Engineer: What stands out at this site on our target, a MerR family transcriptional regulator from Hyphomicrobiales?

Analyst: A strand tryptophan with an arginine next to it, near helices rich in charged side chains. The structures and binding effects here are all predictions, and none of these binders has been made or assayed.

Engineer: The target sequence is MTQSQALLSPSEAARLLGVSSKALRLYEERGFIKPLRDAAGWRHYGPDQIARLRQVVAFRGLGLSLKQIAGVLNGASEGL

The starting nanobody, numbered sequentially along its chain, is EVQLQESGGGLVQAGGSLRLSCAASGRTSSLDRMGWFRQAPGKEREFVAEILLDDGYAYYADSVKGRFTISRDNAKNTVYLQMNSLKPEDTAVYYCAAMREYNPSLQYWGQGTQVTVSS

Here is the predicted structure of the unmutated complex.
Amino acid sequence: MTQSQALLSPSEAARLLGVSSKALRLYEERGFIKPLRDAAGWRHYGPDQIARLRQVVAFRGLGLSLKQIAGVLNGASEGL
Amino acid sequence: EVQLQESGGGLVQAGGSLRLSCAASGRTSSLDRMGWFRQAPGKEREFVAEILLDDGYAYYADSVKGRFTISRDNAKNTVYLQMNSLKPEDTAVYYCAAMREYNPSLQYWGQGTQVTVSS
């Protein structure tokens, strides 16, 4: 019934976007995605985190290295 | 549906160690993750550690990194928290918790086990 993506665990988000849990951990460790924590302290992804993961997956699909992705996502684009 | 039973709490001197156990029973298939949380008197419950049930990868709160280790035994549906180099600040009720799909309104919690670290 909802048209927007609900809150997901990181594992659910990985399954939704077809990435391995290991790849998702790498993206979190590199700072590409920062999970939220709820009031109890559980890690989860909201719409912004899912959108960011979708973006990272798209860049990887285009062949960008993790270093190149970091440059793009942090707004530290090298000379346009 | 899912019942969690903690054990292993107790009184220990600062610098000591304890190992907590959490046995899961009921509909335990497809649980996504299990974890440990704690609540000290007058404070809110805080995250301590979690373990992903698909590949066993673990996450820790900064305050316990290097001192606590979470692990699992899938054959027994049990997770453990090894707590080393305990400090008085670690005194709390420790709760085991589990989650299937992310749902902040439906999480499974144990009854808690007291850990008291004396100076």

The first step is Arg33→Asn, in the binder's CDR1. What happens?

Analyst: Predicted affinity decreases. Arg33 lies against the target's Trp42 and hydrogen-bonds to the backbone of its Arg43. With asparagine no reliable pose emerges, perhaps because it is too short for both jobs.

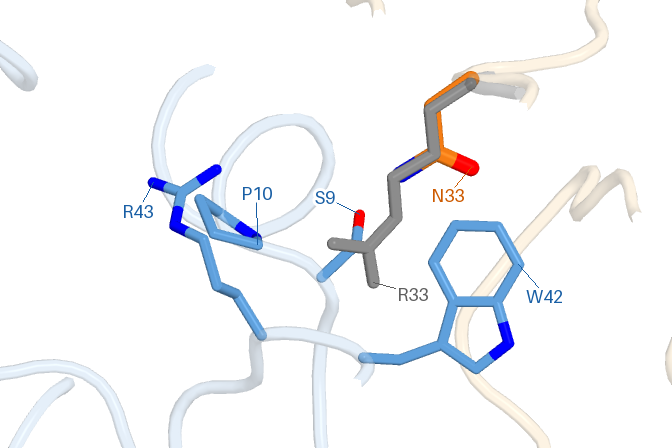
Arg33→Asn near target Trp42 and Arg43, with the old side chain gray, the new one orange and target residues blue. The close-ups each come from a single predicted structure, whose polar contacts are dashed; some don't hold up in repeat predictions, and the text doesn't count them.

Engineer: What about Glu50→Gly in CDR2?

Analyst: That is expected to reduce affinity sharply. Glu50 forms a salt bridge with target Arg43. Glycine has no side chain to offer, and the binder cannot be placed with confidence.

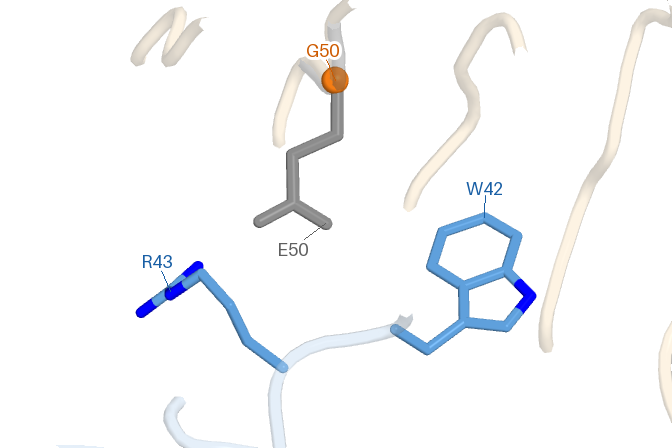
Glu50→Gly, overlaid on the earlier pose, beside target Trp42 and Arg43.

Engineer: And Tyr57→Ser, also in CDR2?

Analyst: Predicted affinity is essentially unchanged, so the start remains the current lead. Tyrosine rests on target Arg25 and hydrogen-bonds to Glu29, whereas serine only grazes Ser21 and Lys22. The ring appears dispensable.

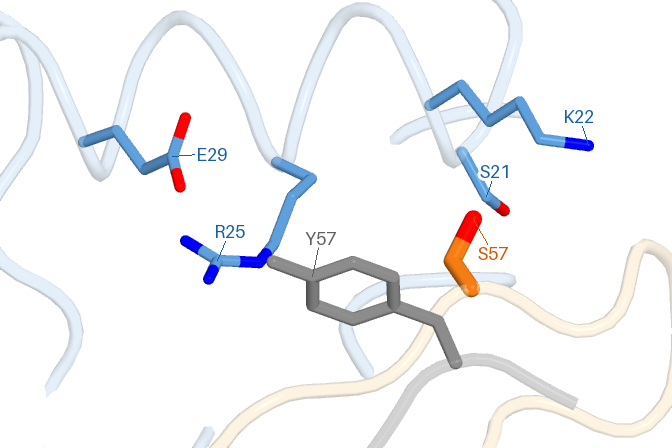
Tyr57→Ser with target Ser21, Lys22, Arg25 and Glu29.

Engineer: How does Asp54→Thr fare in that loop?

Analyst: It comes out ahead in the prediction and becomes the current lead. Aspartate hydrogen-bonds to target Ser21, threonine to Ser11. The binder's Asp55 takes over Ser21, giving up its salt bridge to Arg25, while its Asp32 gains a bond to target Ser9 and its Tyr102 one to His44. The benefit may lie in this wider rearrangement.

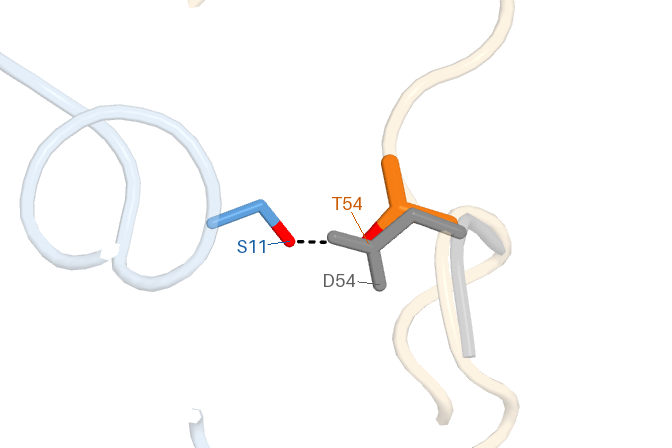
Asp54→Thr near target Ser11, with the old binder overlaid on the new pose.

Engineer: Next is Asp32→Glu/Tyr57→Leu, spanning CDR1 and CDR2.

Analyst: The pair is expected to reduce affinity. Glu32 keeps the bond to target Ser9 and reaches Arg15 for a salt bridge, but also approaches the like-charged Glu12. Leu57 touches target Ser21 and Arg25 but loses the contact tyrosine now has with Lys22. Either substitution could be responsible.

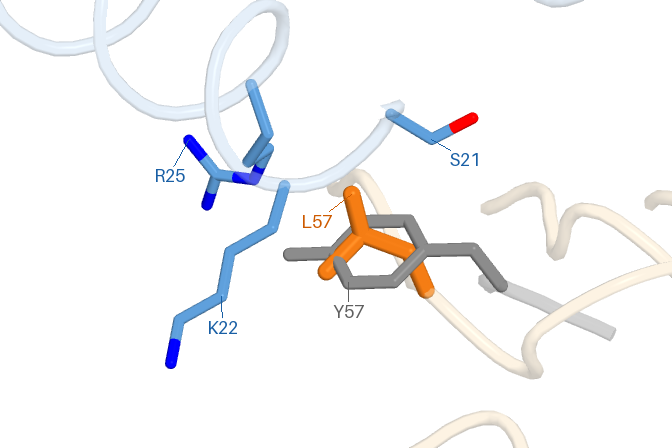
Tyr57→Leu with target Ser21, Lys22 and Arg25.

Engineer: What of Glu50→Asp/Ala97→Ile, in CDR2 and CDR3?

Analyst: Predicted affinity decreases steeply, and no dependable pose remains. Aspartate may fall short of the salt bridge to target Arg43, and isoleucine may crowd Trp42 where alanine sits against it. This step cannot separate those effects.

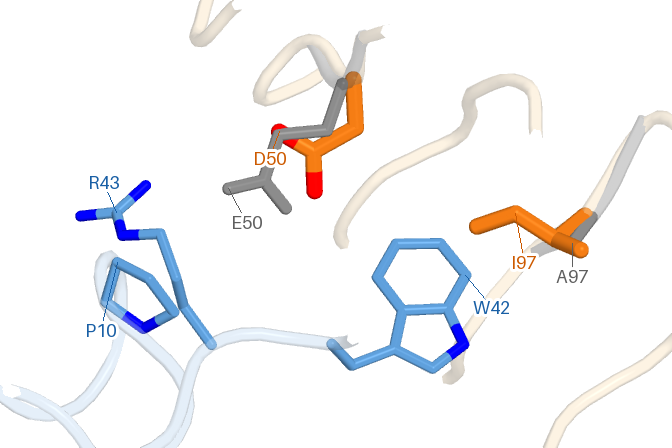
Glu50→Asp/Ala97→Ile, overlaid on the earlier pose, near target Trp42 and Arg43.

Engineer: And Tyr102→Leu in CDR3?

Analyst: It comes out behind in the prediction. Tyrosine nestles among target Leu7, Leu8, Ser9, Asp38 and His44, hydrogen-bonding to Asp38 and His44. Leucine keeps only the backbone bond to Glu12. New contacts elsewhere, including a salt bridge from binder Glu101 to target Arg15, apparently do not compensate.

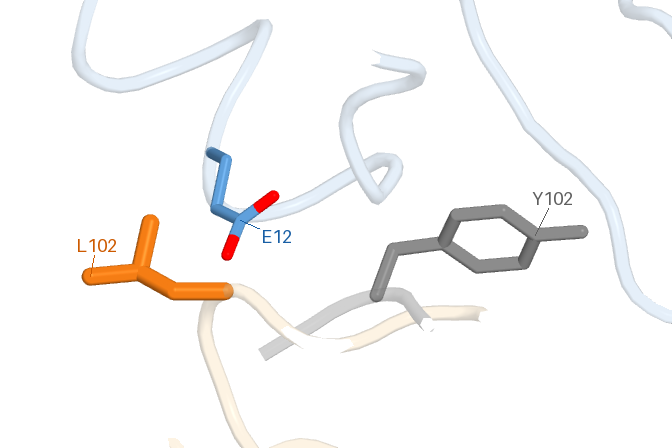
Tyr102→Leu near target Glu12, with the old binder overlaid on the new pose.

Engineer: What does Ala98→Phe do in that loop?

Analyst: It is expected to reduce affinity. Both side chains only brush target Trp42, so the ring adds no useful contact. The contacts do not explain the loss.

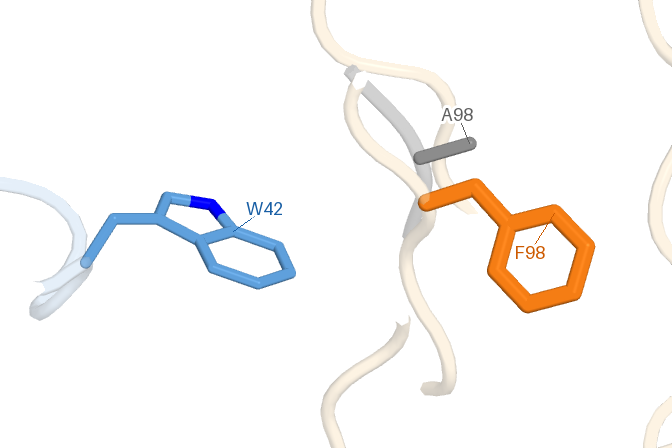
Ala98→Phe beside target Trp42.

Engineer: Back in CDR2, how about Tyr57→Asp/Tyr59→Asp?

Analyst: Predicted affinity holds about level, and the current lead stays. The tyrosines cover target Ser21, Lys22, Arg25 and Arg43. Both aspartates form salt bridges to Arg25, and Asp59 also pairs with Arg37 and Arg43. The cost of pulling charges out of water, plus lost ring contact, may cancel the gain.

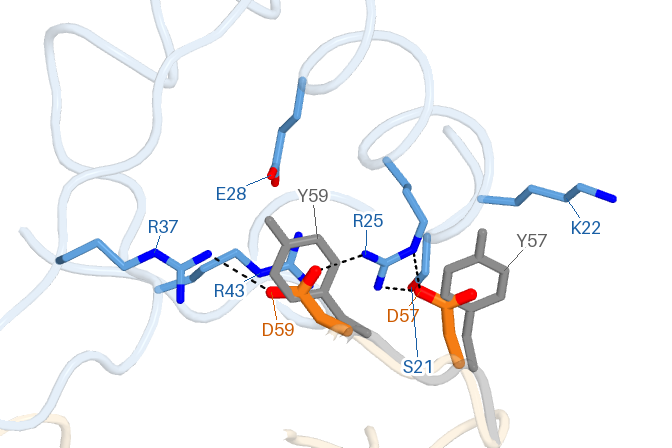
Tyr57→Asp/Tyr59→Asp among target Ser21, Arg25, Arg37 and Arg43.

Engineer: And Arg33→Val in CDR1?

Analyst: It falls far behind in the prediction, with no trustworthy pose. Arginine here touches target Ser9 and Trp42 and bonds to the Arg43 backbone. Valine, like asparagine, lacks its reach, and has no side-chain hydrogen-bond donor either.

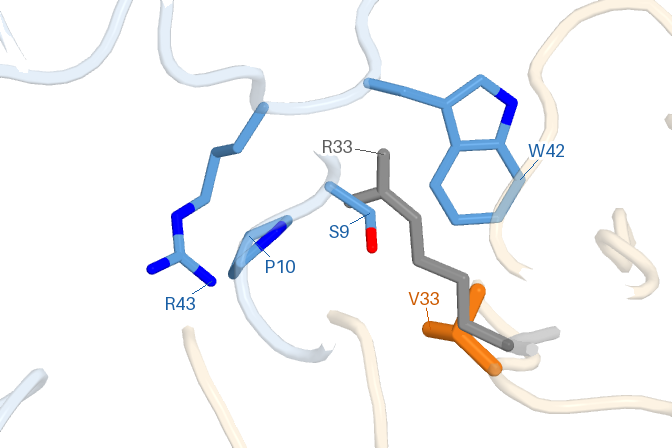
Arg33→Val with target Ser9, Trp42 and Arg43.

Engineer: What comes of Tyr59→Trp/Tyr102→Arg, in CDR2 and CDR3?

Analyst: Predicted affinity increases, making this the current lead. Trp59 keeps tyrosine's contacts with target Arg25 and Arg43, and adds Pro10 and a hydrogen bond to Glu28. Arg102 retains only the backbone bond to Glu12, while binder Glu101 gains a salt bridge to Arg15. Leu102 shows that same pattern and loses ground, so the larger ring at 59 is a plausible source of the gain, though neither substitution is isolated.

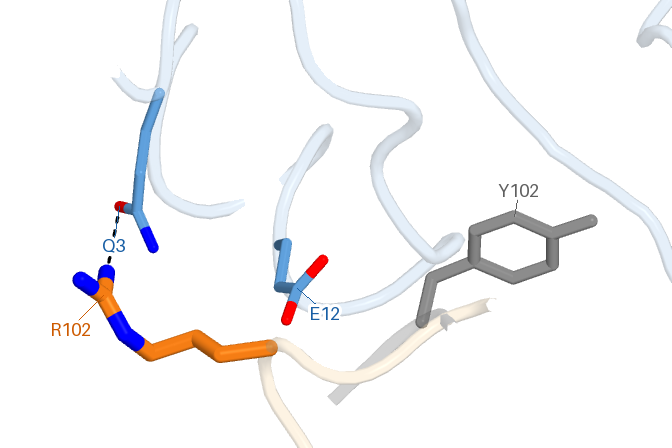
Tyr102→Arg with target Gln3 and Glu12, with the old binder overlaid on the new pose.

Engineer: Next, Met99→Ile in CDR3.

Analyst: This one is expected to reduce affinity. Both residues contact target Trp42, but binder Asp32 and Arg33 lose hold of Ser9, and Arg102 loses its backbone bond to Glu12. The branched side chain may shift the loops where flexible methionine adapts.

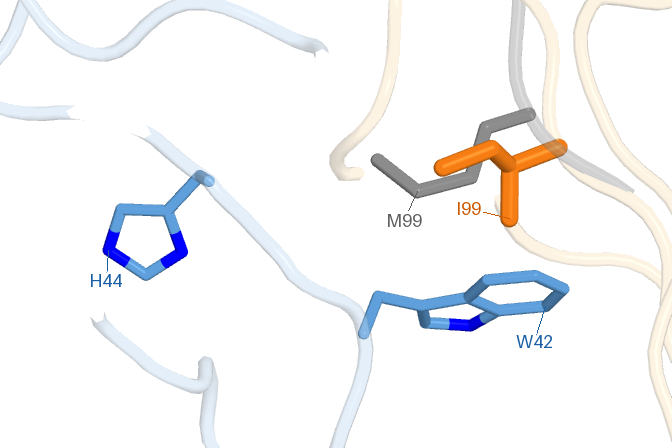
Met99→Ile near target Trp42 and His44.

Engineer: How does Tyr57→Val do in CDR2?

Analyst: It comes out far ahead in the prediction and is now the current lead. Tyrosine in this background touches target Ser21 and Lys22, and valine adds Arg25. A compact nonpolar group may fit the hydrocarbon stems of those long side chains better, although the contacts alone do not explain so large a gain.

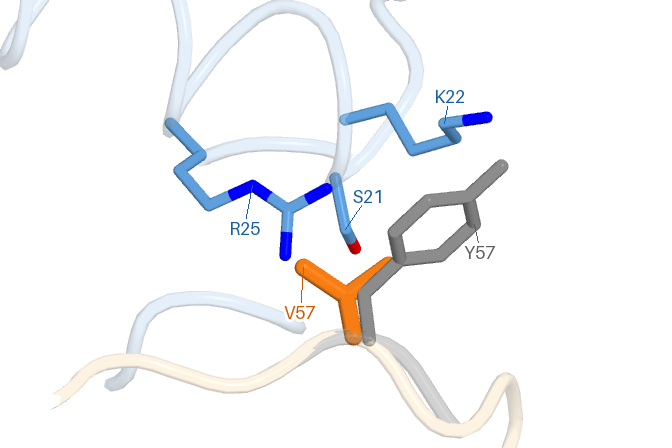
Tyr57→Val against target Ser21, Lys22 and Arg25.

Engineer: And Gln107→Ile in CDR3?

Analyst: Predicted affinity decreases. Glutamine hydrogen-bonds to target Asp38 and Trp42. Isoleucine still leans on Trp42 but makes neither bond, which suggests this spot needs a polar group.

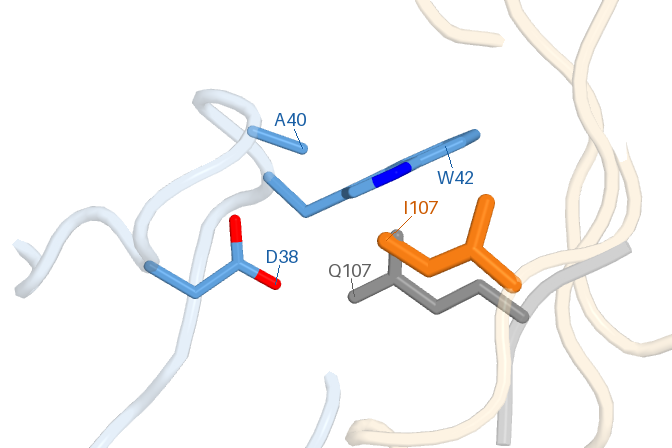
Gln107→Ile with target Asp38, Ala40 and Trp42.

Engineer: What about Glu50→Arg in CDR2?

Analyst: It is expected to reduce affinity greatly, and the pose becomes uncertain. Glutamate lies against target Trp42 and pairs with Arg43. Arginine would probably put a bulky positive group against another.

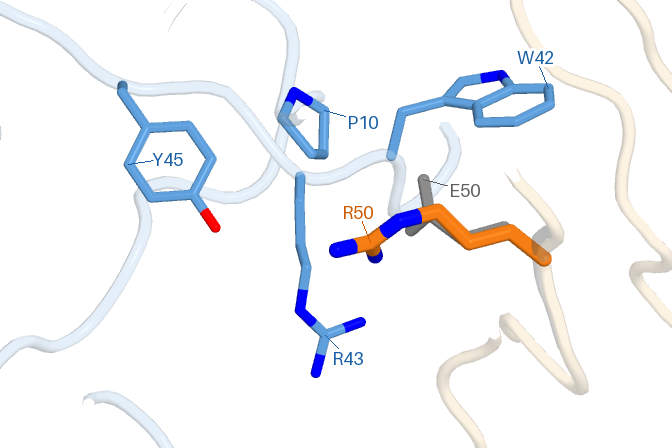
Glu50→Arg, overlaid on the earlier pose, near target Trp42 and Arg43.

Engineer: And Ala97→Thr in CDR3?

Analyst: Predicted affinity decreases markedly, with no convincing pose. Alanine's methyl group meets target Trp42 directly. There may be no room for a branched side chain, which would also fit the earlier variant containing isoleucine.

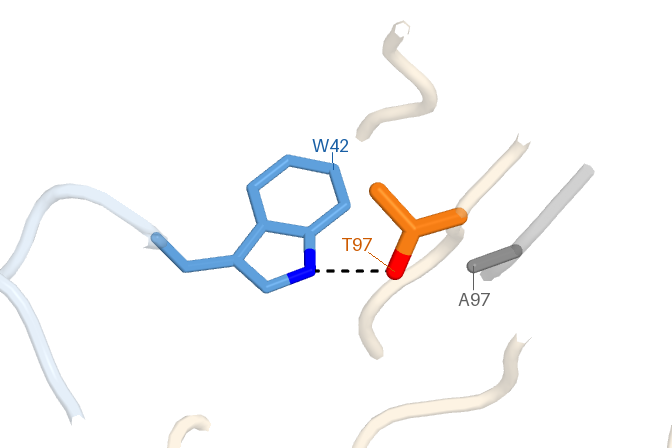
Ala97→Thr beside target Trp42.

Engineer: Which design is best overall?

Analyst: The one carrying Asp54→Thr/Tyr57→Val/Tyr59→Trp/Tyr102→Arg. Its predicted affinity is far above the start's, and its interface is modelled with confidence.

Its sequence is EVQLQESGGGLVQAGGSLRLSCAASGRTSSLDRMGWFRQAPGKEREFVAEILLTDGVAWYADSVKGRFTISRDNAKNTVYLQMNSLKPEDTAVYYCAAMRERNPSLQYWGQGTQVTVSS

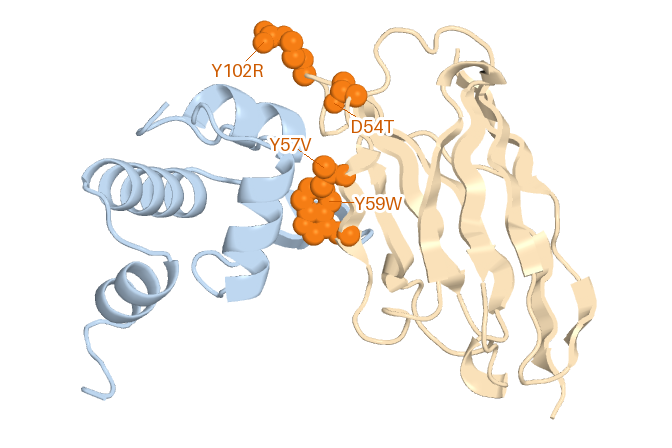
The final complex, with the target pale blue, the binder pale orange and the side chains that differ from the start as orange spheres.

Engineer: So what does this target want from a binder?

Analyst: The predictions favor a close fit around target Trp42 and Arg43. The binder supplies a long Arg33, a negative Glu50, a small Ala97, a flexible Met99 and a polar Gln107, with framework Phe37 and Trp109 against target Ala40. Toward the target's helices, they favor threonine at binder position 54, compact valine at 57, and tryptophan at 59 together with arginine at 102.

They disfavor shortening Arg33, removing or reversing the charge of Glu50, branching at 97 or 99, a ring at 98, leucine at 102 and isoleucine at 107. Extra salt bridges from 57 and 59 to the target's arginines bring no predicted gain.